# Two Helices on a BTB Domain: A Worked Example in Interface Design

Target, a BTB domain-containing protein from *Triticum aestivum* (wheat): MAEPDTMDHRVRMDDIHAHVFRSVLDFIYTDELPEHLGNTTTMAWGMLAVADRFGLERMKAMCENILCEHVTAKNVVGTLKLADRHLCQGLKDFCMEHISQPHVLKEVVETKGFKDLKTTCPSLLEEIIIKISKLSSSDG

Starting binder, a 68-residue minibinder: ELELEVREGVRVIERDGRYVIEADPSPFRSSDDLFRFAIDIQQDPNLSKEEKKAILAALGNYFEELNQ

Predicted starting complex, target first:
């Protein structure tokens, strides 16, 4: 418990963007996700995190599916870190398989997310290295 | 023209064509409180669909005012 908010009626909820907040509220009442959620990976990430925190399992599963459908070399490390944090094993496995493709891996290692992985999530970096080394043993 | 005491000390009213929350004392200290409130409202069998939508709109407006 940090401190009471009794003196500041303008308490900011800066840990969540307003558009993520609105989208989660809409889902709570409509049971539907925005049609363009996949076009904005950051929004899907935010909604998945909120869904996990509040036990909104259907929203969580729907966000996982959308993220799988829109995985790219540019977003896959960020999505993998999110999946690991929120125990989304299916999404995590999908990201690991995607990263393991040689063409994708060549692009992934150039991303800031991958370069920062040693400091942000070293255990995931180990998992990636192990996955890749197993593929190398079957190299033709 | 909705005027509804949704929970003790929390009212949703229609003002100038918008739904707003008035809470005294405010139970909302963080975004967690707002989401828990929204989930509680959605599950409330005593609220009509229209009332739930108004409360949702008011909650969204409340969040935006806190971030301005």
């Amino acid at each position: 418990m940090a401190e009471p908010d009794t003196m500041d009626h303008r308490v900011r909820m800066d840990d969540i963007h307003a558009h993520v907040f609105r989208s989660v509220l809409d889902f709570i009442y409509t049971d539907e996700l925005p049609e363009h959620l996949g076009n904005t990976t950051t929004m899907a990430w935010g909604m998945l995190a909120v869904a996990d925190r509040f036990g909104l399992e259907r929203m969580k599963a729907m966000c996982e599916n959308i993220l799988c459908e829109h995985v790219t070399a540019k977003n896959v490390v960020g999505t993998l870190k999110l999946a690991d944090r929120h125990l989304c094993q299916g999404l995590k496995d999908f990201c690991m398989e995607h990263i393991s493709q040689p063409h994708v891996l060549k692009e992934v290692v150039e991303t800031k997310g991958f370069k920062d992985l040693k400091t942000t999530c070293p255990s995931l970096l180990e998992e990636i290295i192990i996955k890749i080394s197993k593929l190398s043993s079957s190299d033709g | 023209e909705l005027e509804l005491e949704v929970r003790e000390g929390v009212r949703v009213i229609e003002r100038d064509g918008r739904y707003v929350i008035e809470a005294d004392p405010s139970p909302f200290r963080s975004s967690d409180d707002l989401f828990r409130f929204a989930i509680d409202i959605q599950q409330d069998p005593n609220l009509s669909k229209e009332e739930k939508k108004a409360i949702l709109a008011a909650l969204g407006n409340y969040f935006e005012e806190l971030n301005q």

The target offered a mostly greasy surface with charged residues around it. Its helices supplied Ala18, Phe21, Arg22, Val24, Leu25, Asp26, Ile28, Tyr29, Val50, Arg53 and Phe54; its loops added Asp14, Ile16, His17 and Leu56.

The starting binder met this surface with two helices. On helix 1, Phe35 sat among target residues Ile16, Phe21, Val24, Leu25, Val50 and Phe54. Leu34 and Ile39 added further nonpolar contact, while Asp32 formed a salt bridge with target Arg53. On helix 2, Phe63 lay against target Met13, Ala18 and Phe21, and Glu64 formed a salt bridge with target Arg22.

Every structure and every binding outcome below was computed from models, not measured, and should be read as a prediction. Edits were tried on the best design so far, called the parent sequence. An edited binder became the new parent only if it was predicted to bind better.

## Round 1. Binder positions 29 and 35

The edits were arginine 29 to glutamine and phenylalanine 35 to leucine. Arg29, in the loop before helix 1, only grazed target Val11. Phe35 filled the greasy center of the site, touching six target residues.

Under these edits, the predicted affinity of the binder did not clearly move, and the parent sequence was kept. Leu35 still lay against target Phe21 and Phe54 but lost the other four contacts, while the backbone at Gln29 gained a hydrogen bond with the backbone of target Arg12. Leucine is smaller than phenylalanine but equally nonpolar, which may be why the exchange was tolerated.

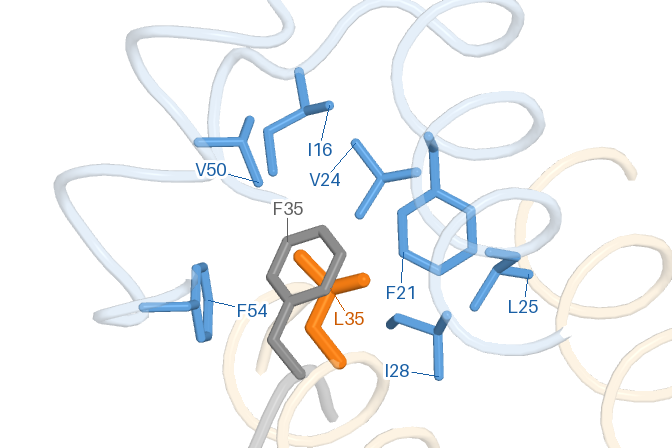
Phenylalanine 35 to leucine, with the old side chain in gray, the new one in orange and target residues, including Phe21 and Phe54, in blue. The close-ups each come from a single predicted structure, whose polar contacts are dashed; the text follows the consensus of the predictions, so the two can differ.

## Round 2. Binder positions 31 and 35

Serine 31 to alanine was paired with phenylalanine 35 to leucine. Ser31, at the start of helix 1, rested on target Met13; Phe35 had the central contacts already described.

Predicted binding after the two edits was on par with that of the parent sequence, which stayed in place. Ala31 now touched target Ile16 and Phe21, and Leu35 touched Phe21, Val24 and Phe54. A small nonpolar residue at 31 probably suited these nonpolar neighbors about as well as serine had.

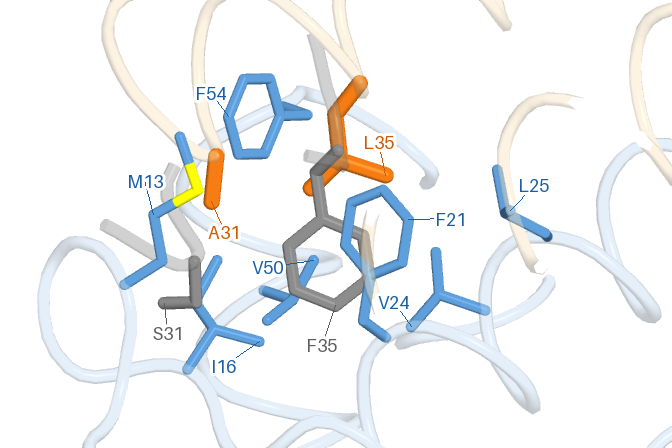
Serine 31 to alanine and phenylalanine 35 to leucine, shown with target residues Met13, Ile16, Phe21 and Phe54.

## Round 3. Binder positions 57 and 67

Here alanine 57 became aspartate and asparagine 67 became histidine, both on helix 2. Ala57 made slight contact with target Arg22, and Asn67 made slight contact with target Met13 and Asp14.

The double variant was scored, and the predicted verdict was inconsequential; the parent sequence did not change. Asp57 still made only slight contact with Arg22, and His67 only grazed Met13 and Ile16. Phe63 lost its contact with Met13. Both positions lay at the margin of the interface, so a small effect was plausible.

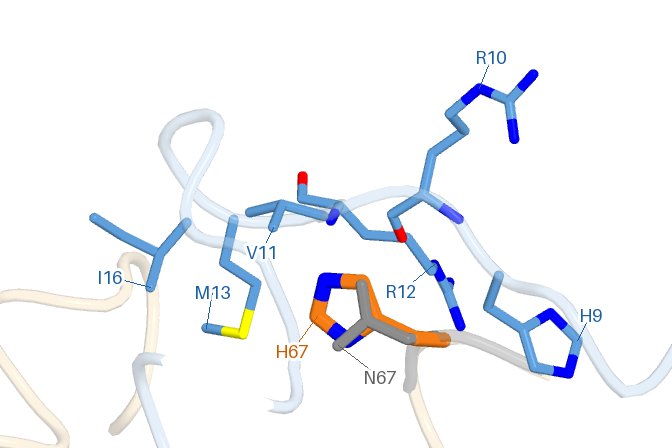
Asparagine 67 to histidine, with the old binder laid onto the new pose, near target residues Arg12, Met13 and Ile16.

## Round 4. Binder positions 28 and 31

The edits were phenylalanine 28 to isoleucine and serine 31 to phenylalanine. Phe28, in the loop, had no lasting contact with the target. Ser31 rested on target Met13.

The predicted classification of this mutant was affinity-reducing, so the parent sequence was retained. The model gave no dependable placement for the edited binder, so its contacts could not be read. One possible reason is size: phenylalanine is far bulkier than the serine it replaced at 31. The loop edit could have contributed too.

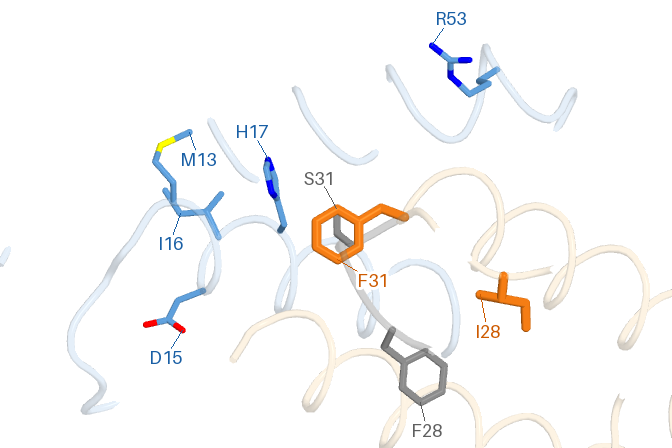
Serine 31 to phenylalanine and phenylalanine 28 to isoleucine, with target residues Met13, Asp15, Ile16 and Arg53.

## Round 5. Binder positions 63 and 67

On helix 2, phenylalanine 63 was changed to tryptophan and asparagine 67 to aspartate. Phe63 lay against target Met13, Ala18 and Phe21, while Asn67 lightly touched Met13 and Asp14.

Upon these edits, the complex with the target was predicted to form less readily, and the parent sequence carried on. No reliable arrangement emerged for the new side chains. Aspartate 67 would have brought a negative charge near target Asp14, also negative, which may have counted against it; the larger ring at 63 was a second candidate.

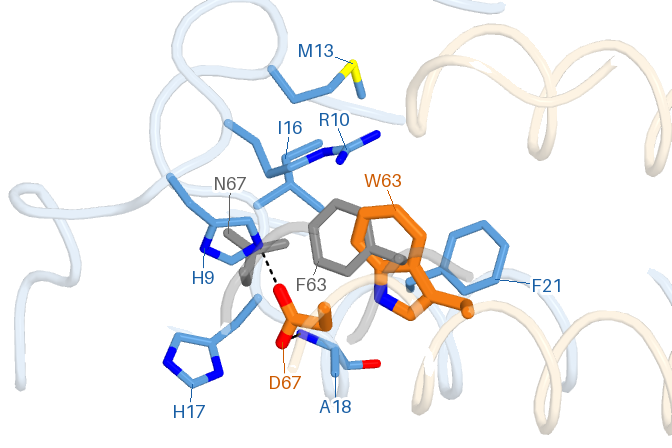
Phenylalanine 63 to tryptophan and asparagine 67 to aspartate, with target residues Met13, Ala18 and Phe21.

## Round 6. Binder positions 39 and 64

Isoleucine 39 became methionine and glutamate 64 became aspartate. Ile39 packed against target Phe54 and Leu56 from helix 1. Glu64 held its salt bridge with target Arg22 from helix 2.

There was reason to expect that these edits made binding neither clearly stronger nor clearly weaker, and the parent sequence stood. Met39 kept both old contacts and added target Ile28, while Asp64 kept the salt bridge. Both exchanges preserved the character of the side chain, one nonpolar and one acidic, which fits the quiet result.

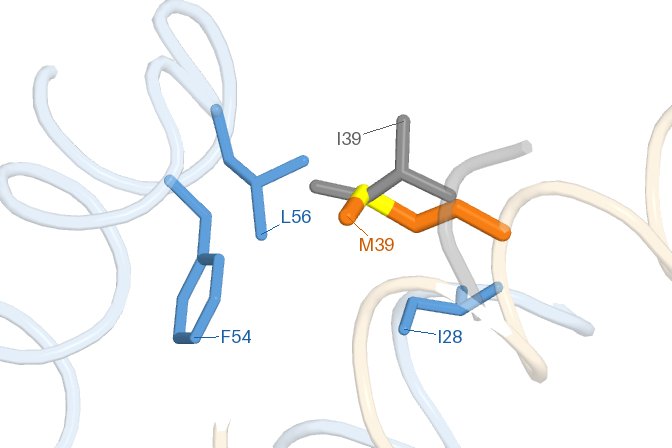
Isoleucine 39 to methionine, beside target residues Ile28, Phe54 and Leu56.

## Round 7. Binder positions 31 and 59

The edits were serine 31 to asparagine and leucine 59 to tyrosine. Ser31 touched target Met13; Leu59, on helix 2, grazed target Phe21 and Leu25.

Under these edits, the predicted affinity of the binder moved sharply downward, and the parent sequence was unchanged. The modeled pose was too uncertain to show what the new residues did. Tyrosine is bulkier and more polar than leucine, a possible poor match for Phe21 and Leu25, but the asparagine was not tested apart from it.

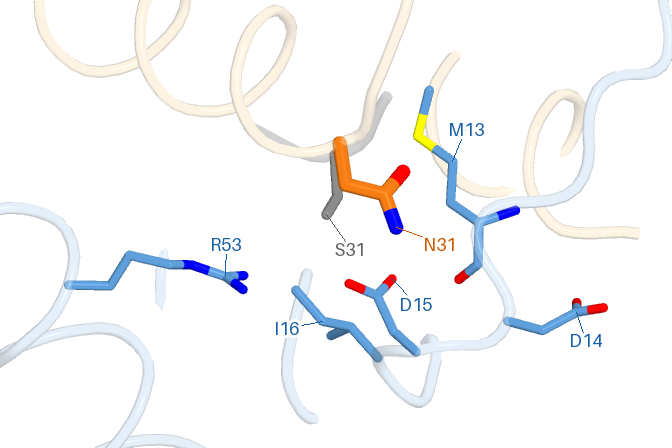
Serine 31 to asparagine, with the variant laid onto the earlier design's pose, near target residues Met13, Asp14 and Asp15.

## Round 8. Binder positions 35 and 39

Phenylalanine 35 was changed to isoleucine and isoleucine 39 to methionine. Phe35 occupied the greasy center with its six contacts; Ile39 lay one helical turn further on, against target Phe54 and Leu56.

Predicted binding after the edits was better than that of the parent sequence, so this variant became the new parent. Ile35 kept target Phe21 and Phe54 but not the other four contacts, Met39 kept both of its own, and Ser31 gained target Ile16. Asp32 also came near target Asp15, a like charge. The contact list does not explain the gain, and the pair must share the credit.

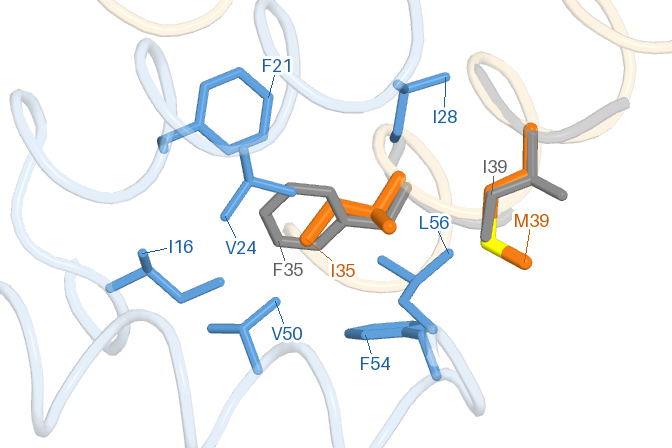
Phenylalanine 35 to isoleucine and isoleucine 39 to methionine, with target residues Phe21, Phe54 and Leu56.

## Round 9. Binder positions 35 and 61

Isoleucine 35 to glutamine was combined with asparagine 61 to phenylalanine. Ile35 touched target Phe21 and Phe54. Asn61, on helix 2, formed a hydrogen bond to target Arg22.

The variant was scored, and the predicted verdict was strongly detrimental; the parent sequence from Round 8 was kept. The model could not place the changed residues with confidence. A likely reason is that glutamine put a polar group into a nonpolar part of the site, although phenylalanine 61 also removed a hydrogen-bonding side chain.

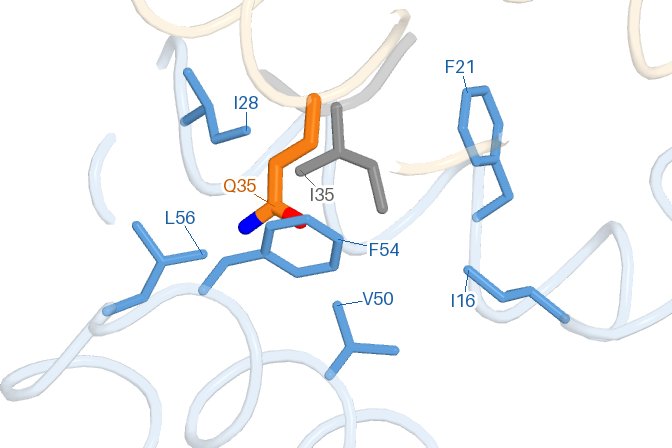
Isoleucine 35 to glutamine, with the variant laid onto the earlier design's pose, near target residues Phe21 and Phe54.

## Round 10. Binder positions 34 and 61

The edits were leucine 34 to lysine and asparagine 61 to lysine. Leu34 lay against target Met13 and Phe21, and Asn61 had its hydrogen bond to target Arg22.

The predicted classification of this mutant was strongly affinity-reducing, and the parent sequence remained. Again there was no trustworthy pose to inspect. Charge offers a plausible account for both positions: one lysine would have faced nonpolar residues, and the other would have sat near a positively charged arginine.

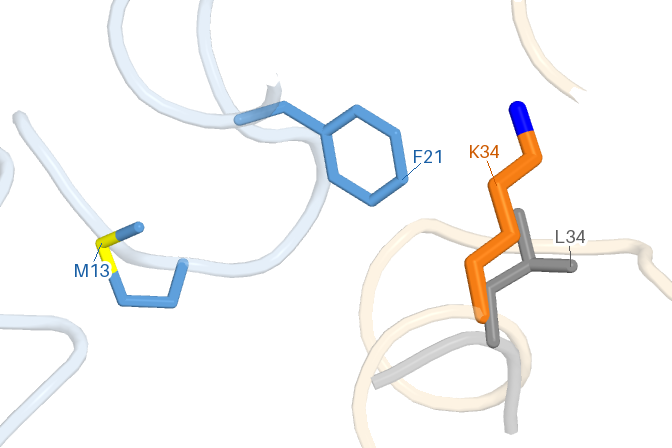
Leucine 34 to lysine, with target residues Met13 and Phe21.

## Round 11. Binder positions 60 and 64

Glycine 60 became alanine and glutamate 64 became lysine. Gly60, having no side chain, only brushed target Phe21, Arg22 and Leu25. Glu64 formed the salt bridge with target Arg22.

Upon these edits, the complex was predicted to form less readily, and the parent sequence held. Ala60 packed against Arg22, but Lys64 had no lasting contact with the target. Ser31 lost its hydrogen bond to target Asp15 and its contact with Ile16, while Met39 gained target Ile28. Replacing an acid with a base beside Arg22 probably turned attraction into repulsion.

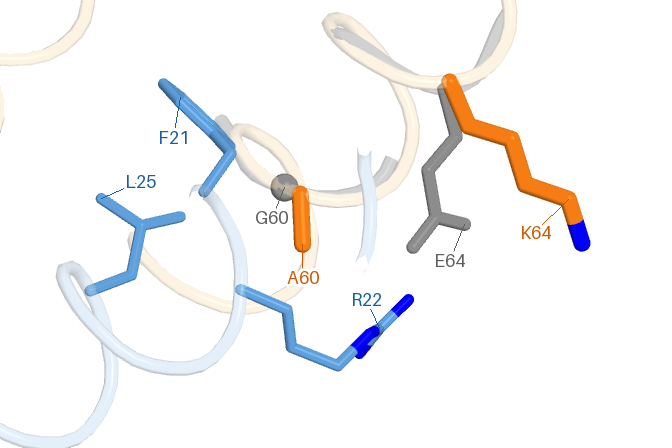
Glycine 60 to alanine and glutamate 64 to lysine, with target residues Phe21, Arg22 and Leu25.

## Round 12. Binder positions 56 and 60

The edits were leucine 56 to arginine and glycine 60 to tryptophan, one turn apart on helix 2. The binder's Leu56 lay against target Tyr29, and Gly60 made only slight contacts.

There was reason to expect that these edits made binding stronger, and the variant became the new parent. Arg56 kept Tyr29, added target Leu25 and formed a salt bridge with target Asp26. Trp60 packed on target Phe21 and Arg22. In exchange, Asn61 and Glu64 lost their polar contacts with Arg22. The new charge pairing and the large aromatic surface may both have helped; neither was tested alone.

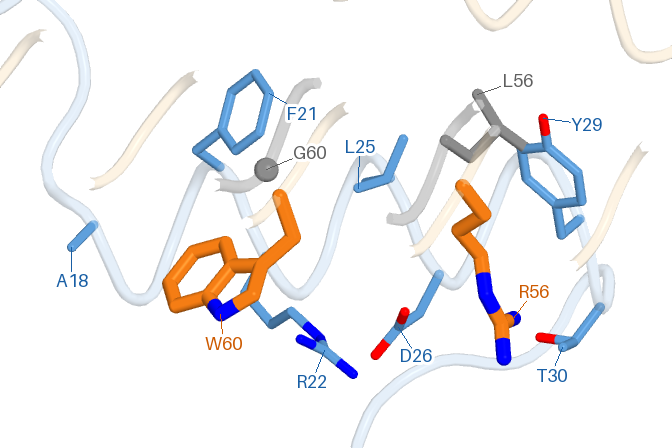
Leucine 56 to arginine and glycine 60 to tryptophan, with target residues Phe21, Arg22, Asp26 and Tyr29.

## Round 13. Binder positions 19 and 42

Tyrosine 19 was changed to methionine and glutamine 42 to isoleucine. Tyr19, on a strand, had no lasting contact with the target. Gln42, toward the end of helix 1, lay against target Ile28 and Tyr29.

Under these edits, the predicted affinity moved upward, and the variant was carried forward as the parent sequence. Ile42 touched the same two target residues, Met19 still touched nothing steadily, and Leu66 lost Met13. A nonpolar side chain probably suited Ile28 better than a polar one, though any part played by position 19 remained unseen.

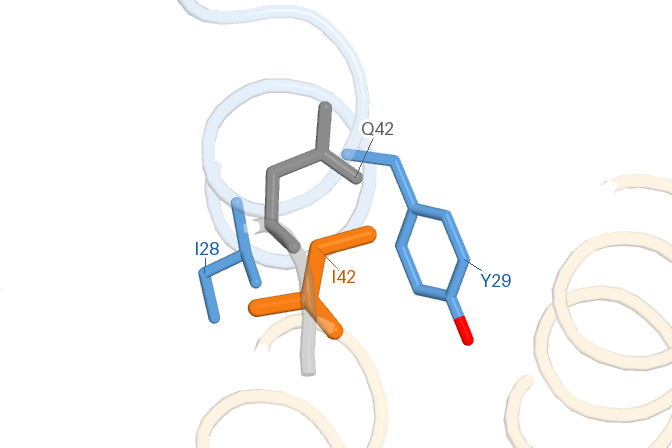
Glutamine 42 to isoleucine, beside target residues Ile28 and Tyr29.

## Round 14. Binder positions 31 and 63

Serine 31 to alanine was tried with phenylalanine 63 to tyrosine. Ser31 now had a hydrogen bond to target Asp14 and contacts with Ile16 and Phe21. Phe63 packed on Ala18 and Phe21.

Predicted binding after the edits was on par with that of the parent sequence, which was retained. Ala31 kept its nonpolar contacts and formed a hydrogen bond to Asp15 through its backbone. Tyr63 added Met13, and its side chain hydrogen-bonded to the backbone of Ile16 and Ala18. Tyrosine kept the aromatic ring, which may explain why it was accepted.

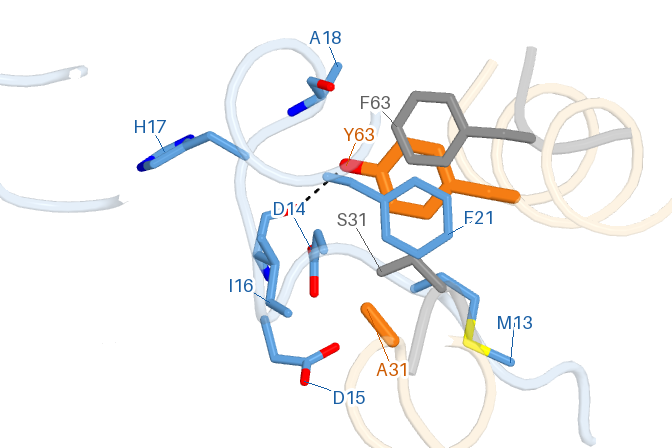
Serine 31 to alanine and phenylalanine 63 to tyrosine, with target residues Asp14, Asp15, Ile16 and Ala18.

## Round 15. Binder positions 39 and 42

The edits were methionine 39 to alanine and isoleucine 42 to arginine. Met39 packed on target Ile28, Phe54 and Leu56, and Ile42 on Ile28 and Tyr29.

The variant was scored, and the predicted verdict was severely detrimental; the parent sequence was unchanged. Ala39 retained only a slight contact with Ile28. Arg42 still packed on both of its neighbors, and its side chain hydrogen-bonded to the backbone of Ile28. The loss of nonpolar bulk at 39 probably mattered, with the charge at 42 a possible further cost.

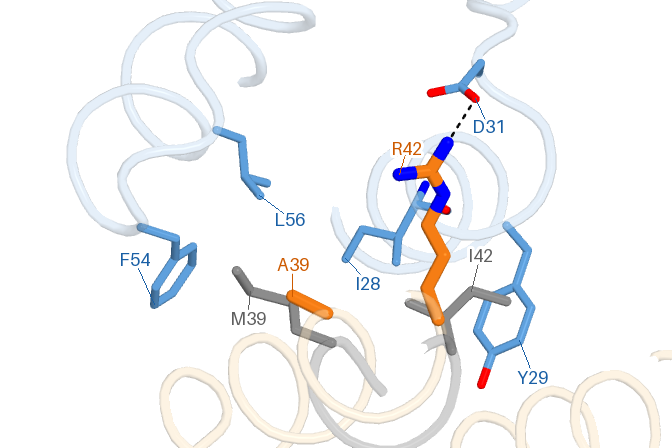
Methionine 39 to alanine and isoleucine 42 to arginine, with target residues Ile28, Tyr29, Phe54 and Leu56.

## Round 16. Binder positions 32 and 38

Aspartate 32 became tyrosine and alanine 38 became leucine, both on helix 1. Asp32 held the salt bridge with target Arg53 and packed on Phe54; Ala38 lay against target Ile28.

The predicted classification of this mutant was strongly affinity-reducing, so the parent sequence was kept. The whole binder shifted on the target. Tyr32 touched Met13, Arg53 and Phe54, with a hydrogen bond to Arg53, but Leu38 found no steady partner. Swapping a charged acid for a neutral tyrosine gave up the salt bridge, a plausible part of the loss.

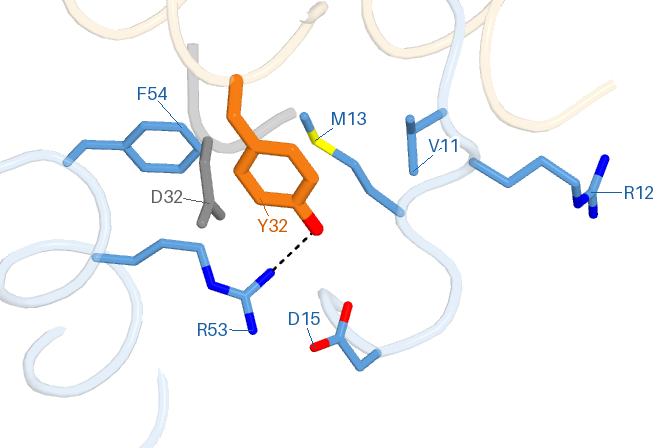
Aspartate 32 to tyrosine, with the old binder laid onto the new pose, near target residues Met13, Arg53 and Phe54.

## Round 17. Binder positions 35 and 52

The edits were isoleucine 35 to proline and lysine 52 to arginine. Ile35 packed on target Phe21, Val24 and Phe54. Lys52, on helix 2, formed a hydrogen bond to target Tyr29 through its backbone.

Upon these edits, the complex was predicted to form far less readily, and the parent sequence stayed. No clear pose was available. Proline commonly disrupts helices, and position 35 lies within helix 1, so it was the likelier culprit; the lysine-to-arginine edit preserved the charge.

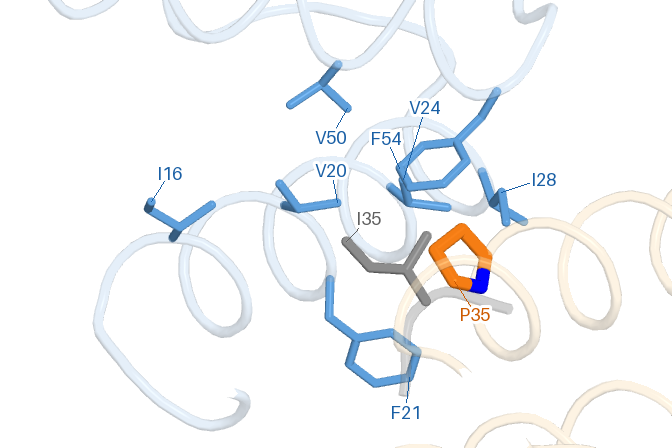
Isoleucine 35 to proline, with target residues Phe21, Val24 and Phe54.

## Round 18. Binder positions 35 and 55

Isoleucine 35 to proline was tried with isoleucine 55 to phenylalanine. Ile35 had the same three contacts as before, and Ile55, on helix 2, only grazed target Tyr29.

There was reason to expect that these edits made binding much weaker, and the parent sequence was retained. The interface could not be modeled dependably. Proline 35 was common to this round and the last, which strengthens the inference about helix disruption without proving it.

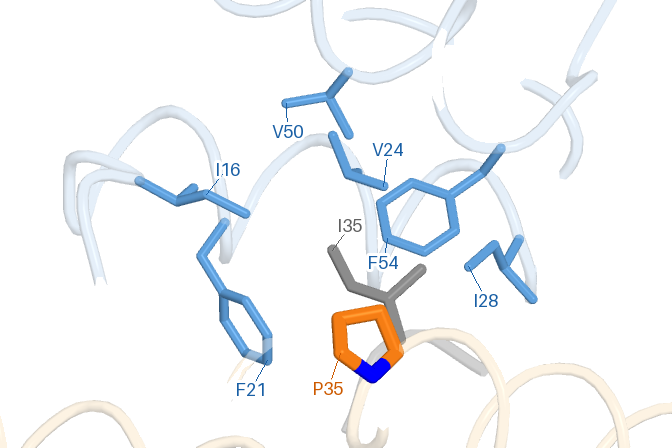
Isoleucine 35 to proline, with the variant laid onto the earlier design's pose, near target residues Phe21, Val24 and Phe54.

## Round 19. Binder positions 63 and 67

Phenylalanine 63 was changed to valine and asparagine 67 to aspartate. Phe63 packed on target Ala18 and Phe21; Asn67 had a hydrogen bond to target Asp14.

Under these edits, the predicted affinity moved downward, and the parent sequence was not replaced. Val63 still touched Ala18 and Phe21, but Asp67 traded its hydrogen bond for contact with Ala18. Glu64 regained its salt bridge with Arg22, while Ser31 and Trp60 both lost Phe21. Valine's smaller size and the negative charge near Asp14 were both plausible causes.

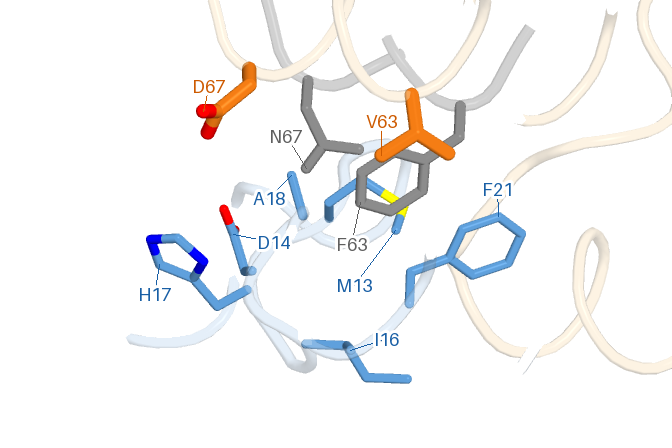
Phenylalanine 63 to valine and asparagine 67 to aspartate, with target residues Asp14, Ala18 and Phe21.

## The final design

The best design was the parent sequence set in Round 13. It carried Met19, Ile35, Met39, Ile42, Arg56 and Trp60, and was predicted to bind far better than the starting binder.

Final binder: ELELEVREGVRVIERDGRMVIEADPSPFRSSDDLIRFAMDIIQDPNLSKEEKKAIRAALWNYFEELNQ

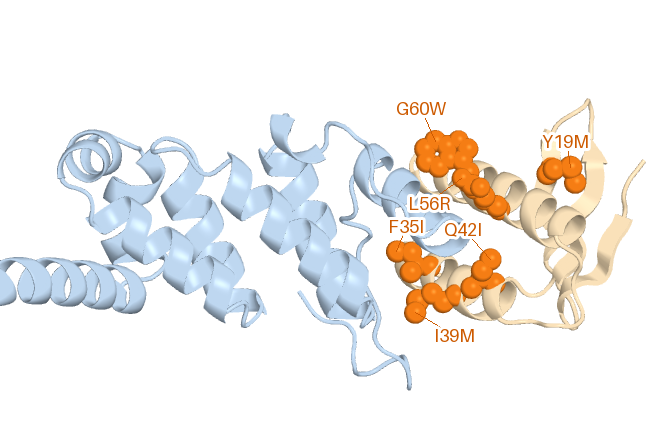
The whole final complex, with the target in pale blue, the binder in pale orange and the side chains that differ from the start as orange spheres.

## What this target wants from a binder

The predictions favor a nonpolar stripe along helix 1. Position 34 did best as leucine, and position 35 accepted leucine or isoleucine, facing target Phe21 and Phe54. Glutamine or proline at 35 appeared only in variants that fared far worse. Position 39 favored a sizeable nonpolar residue such as methionine, and position 42 favored isoleucine, near target Ile28.

At the start of that helix, the predictions favor a small residue at 31, where serine and alanine served about equally well, and an acid at 32 to pair with target Arg53.

On helix 2, the best design used arginine 56 to meet target Asp26 and tryptophan 60 to cover Phe21 and Arg22. Position 63 favored an aromatic ring of moderate size: phenylalanine and tyrosine were comparable, while the variants with tryptophan or valine fared worse. An acid suited position 64 better than lysine did, although its salt bridge with Arg22 was absent from the best design. Position 67 is best kept free of negative charge, given target Asp14 nearby.

The main things to avoid are polar or charged groups facing the nonpolar center, proline within helix 1, and charges that match their target neighbors. Since the edits came in pairs, these lessons about single positions remain inferences, and single-edit variants would be the natural way to test them.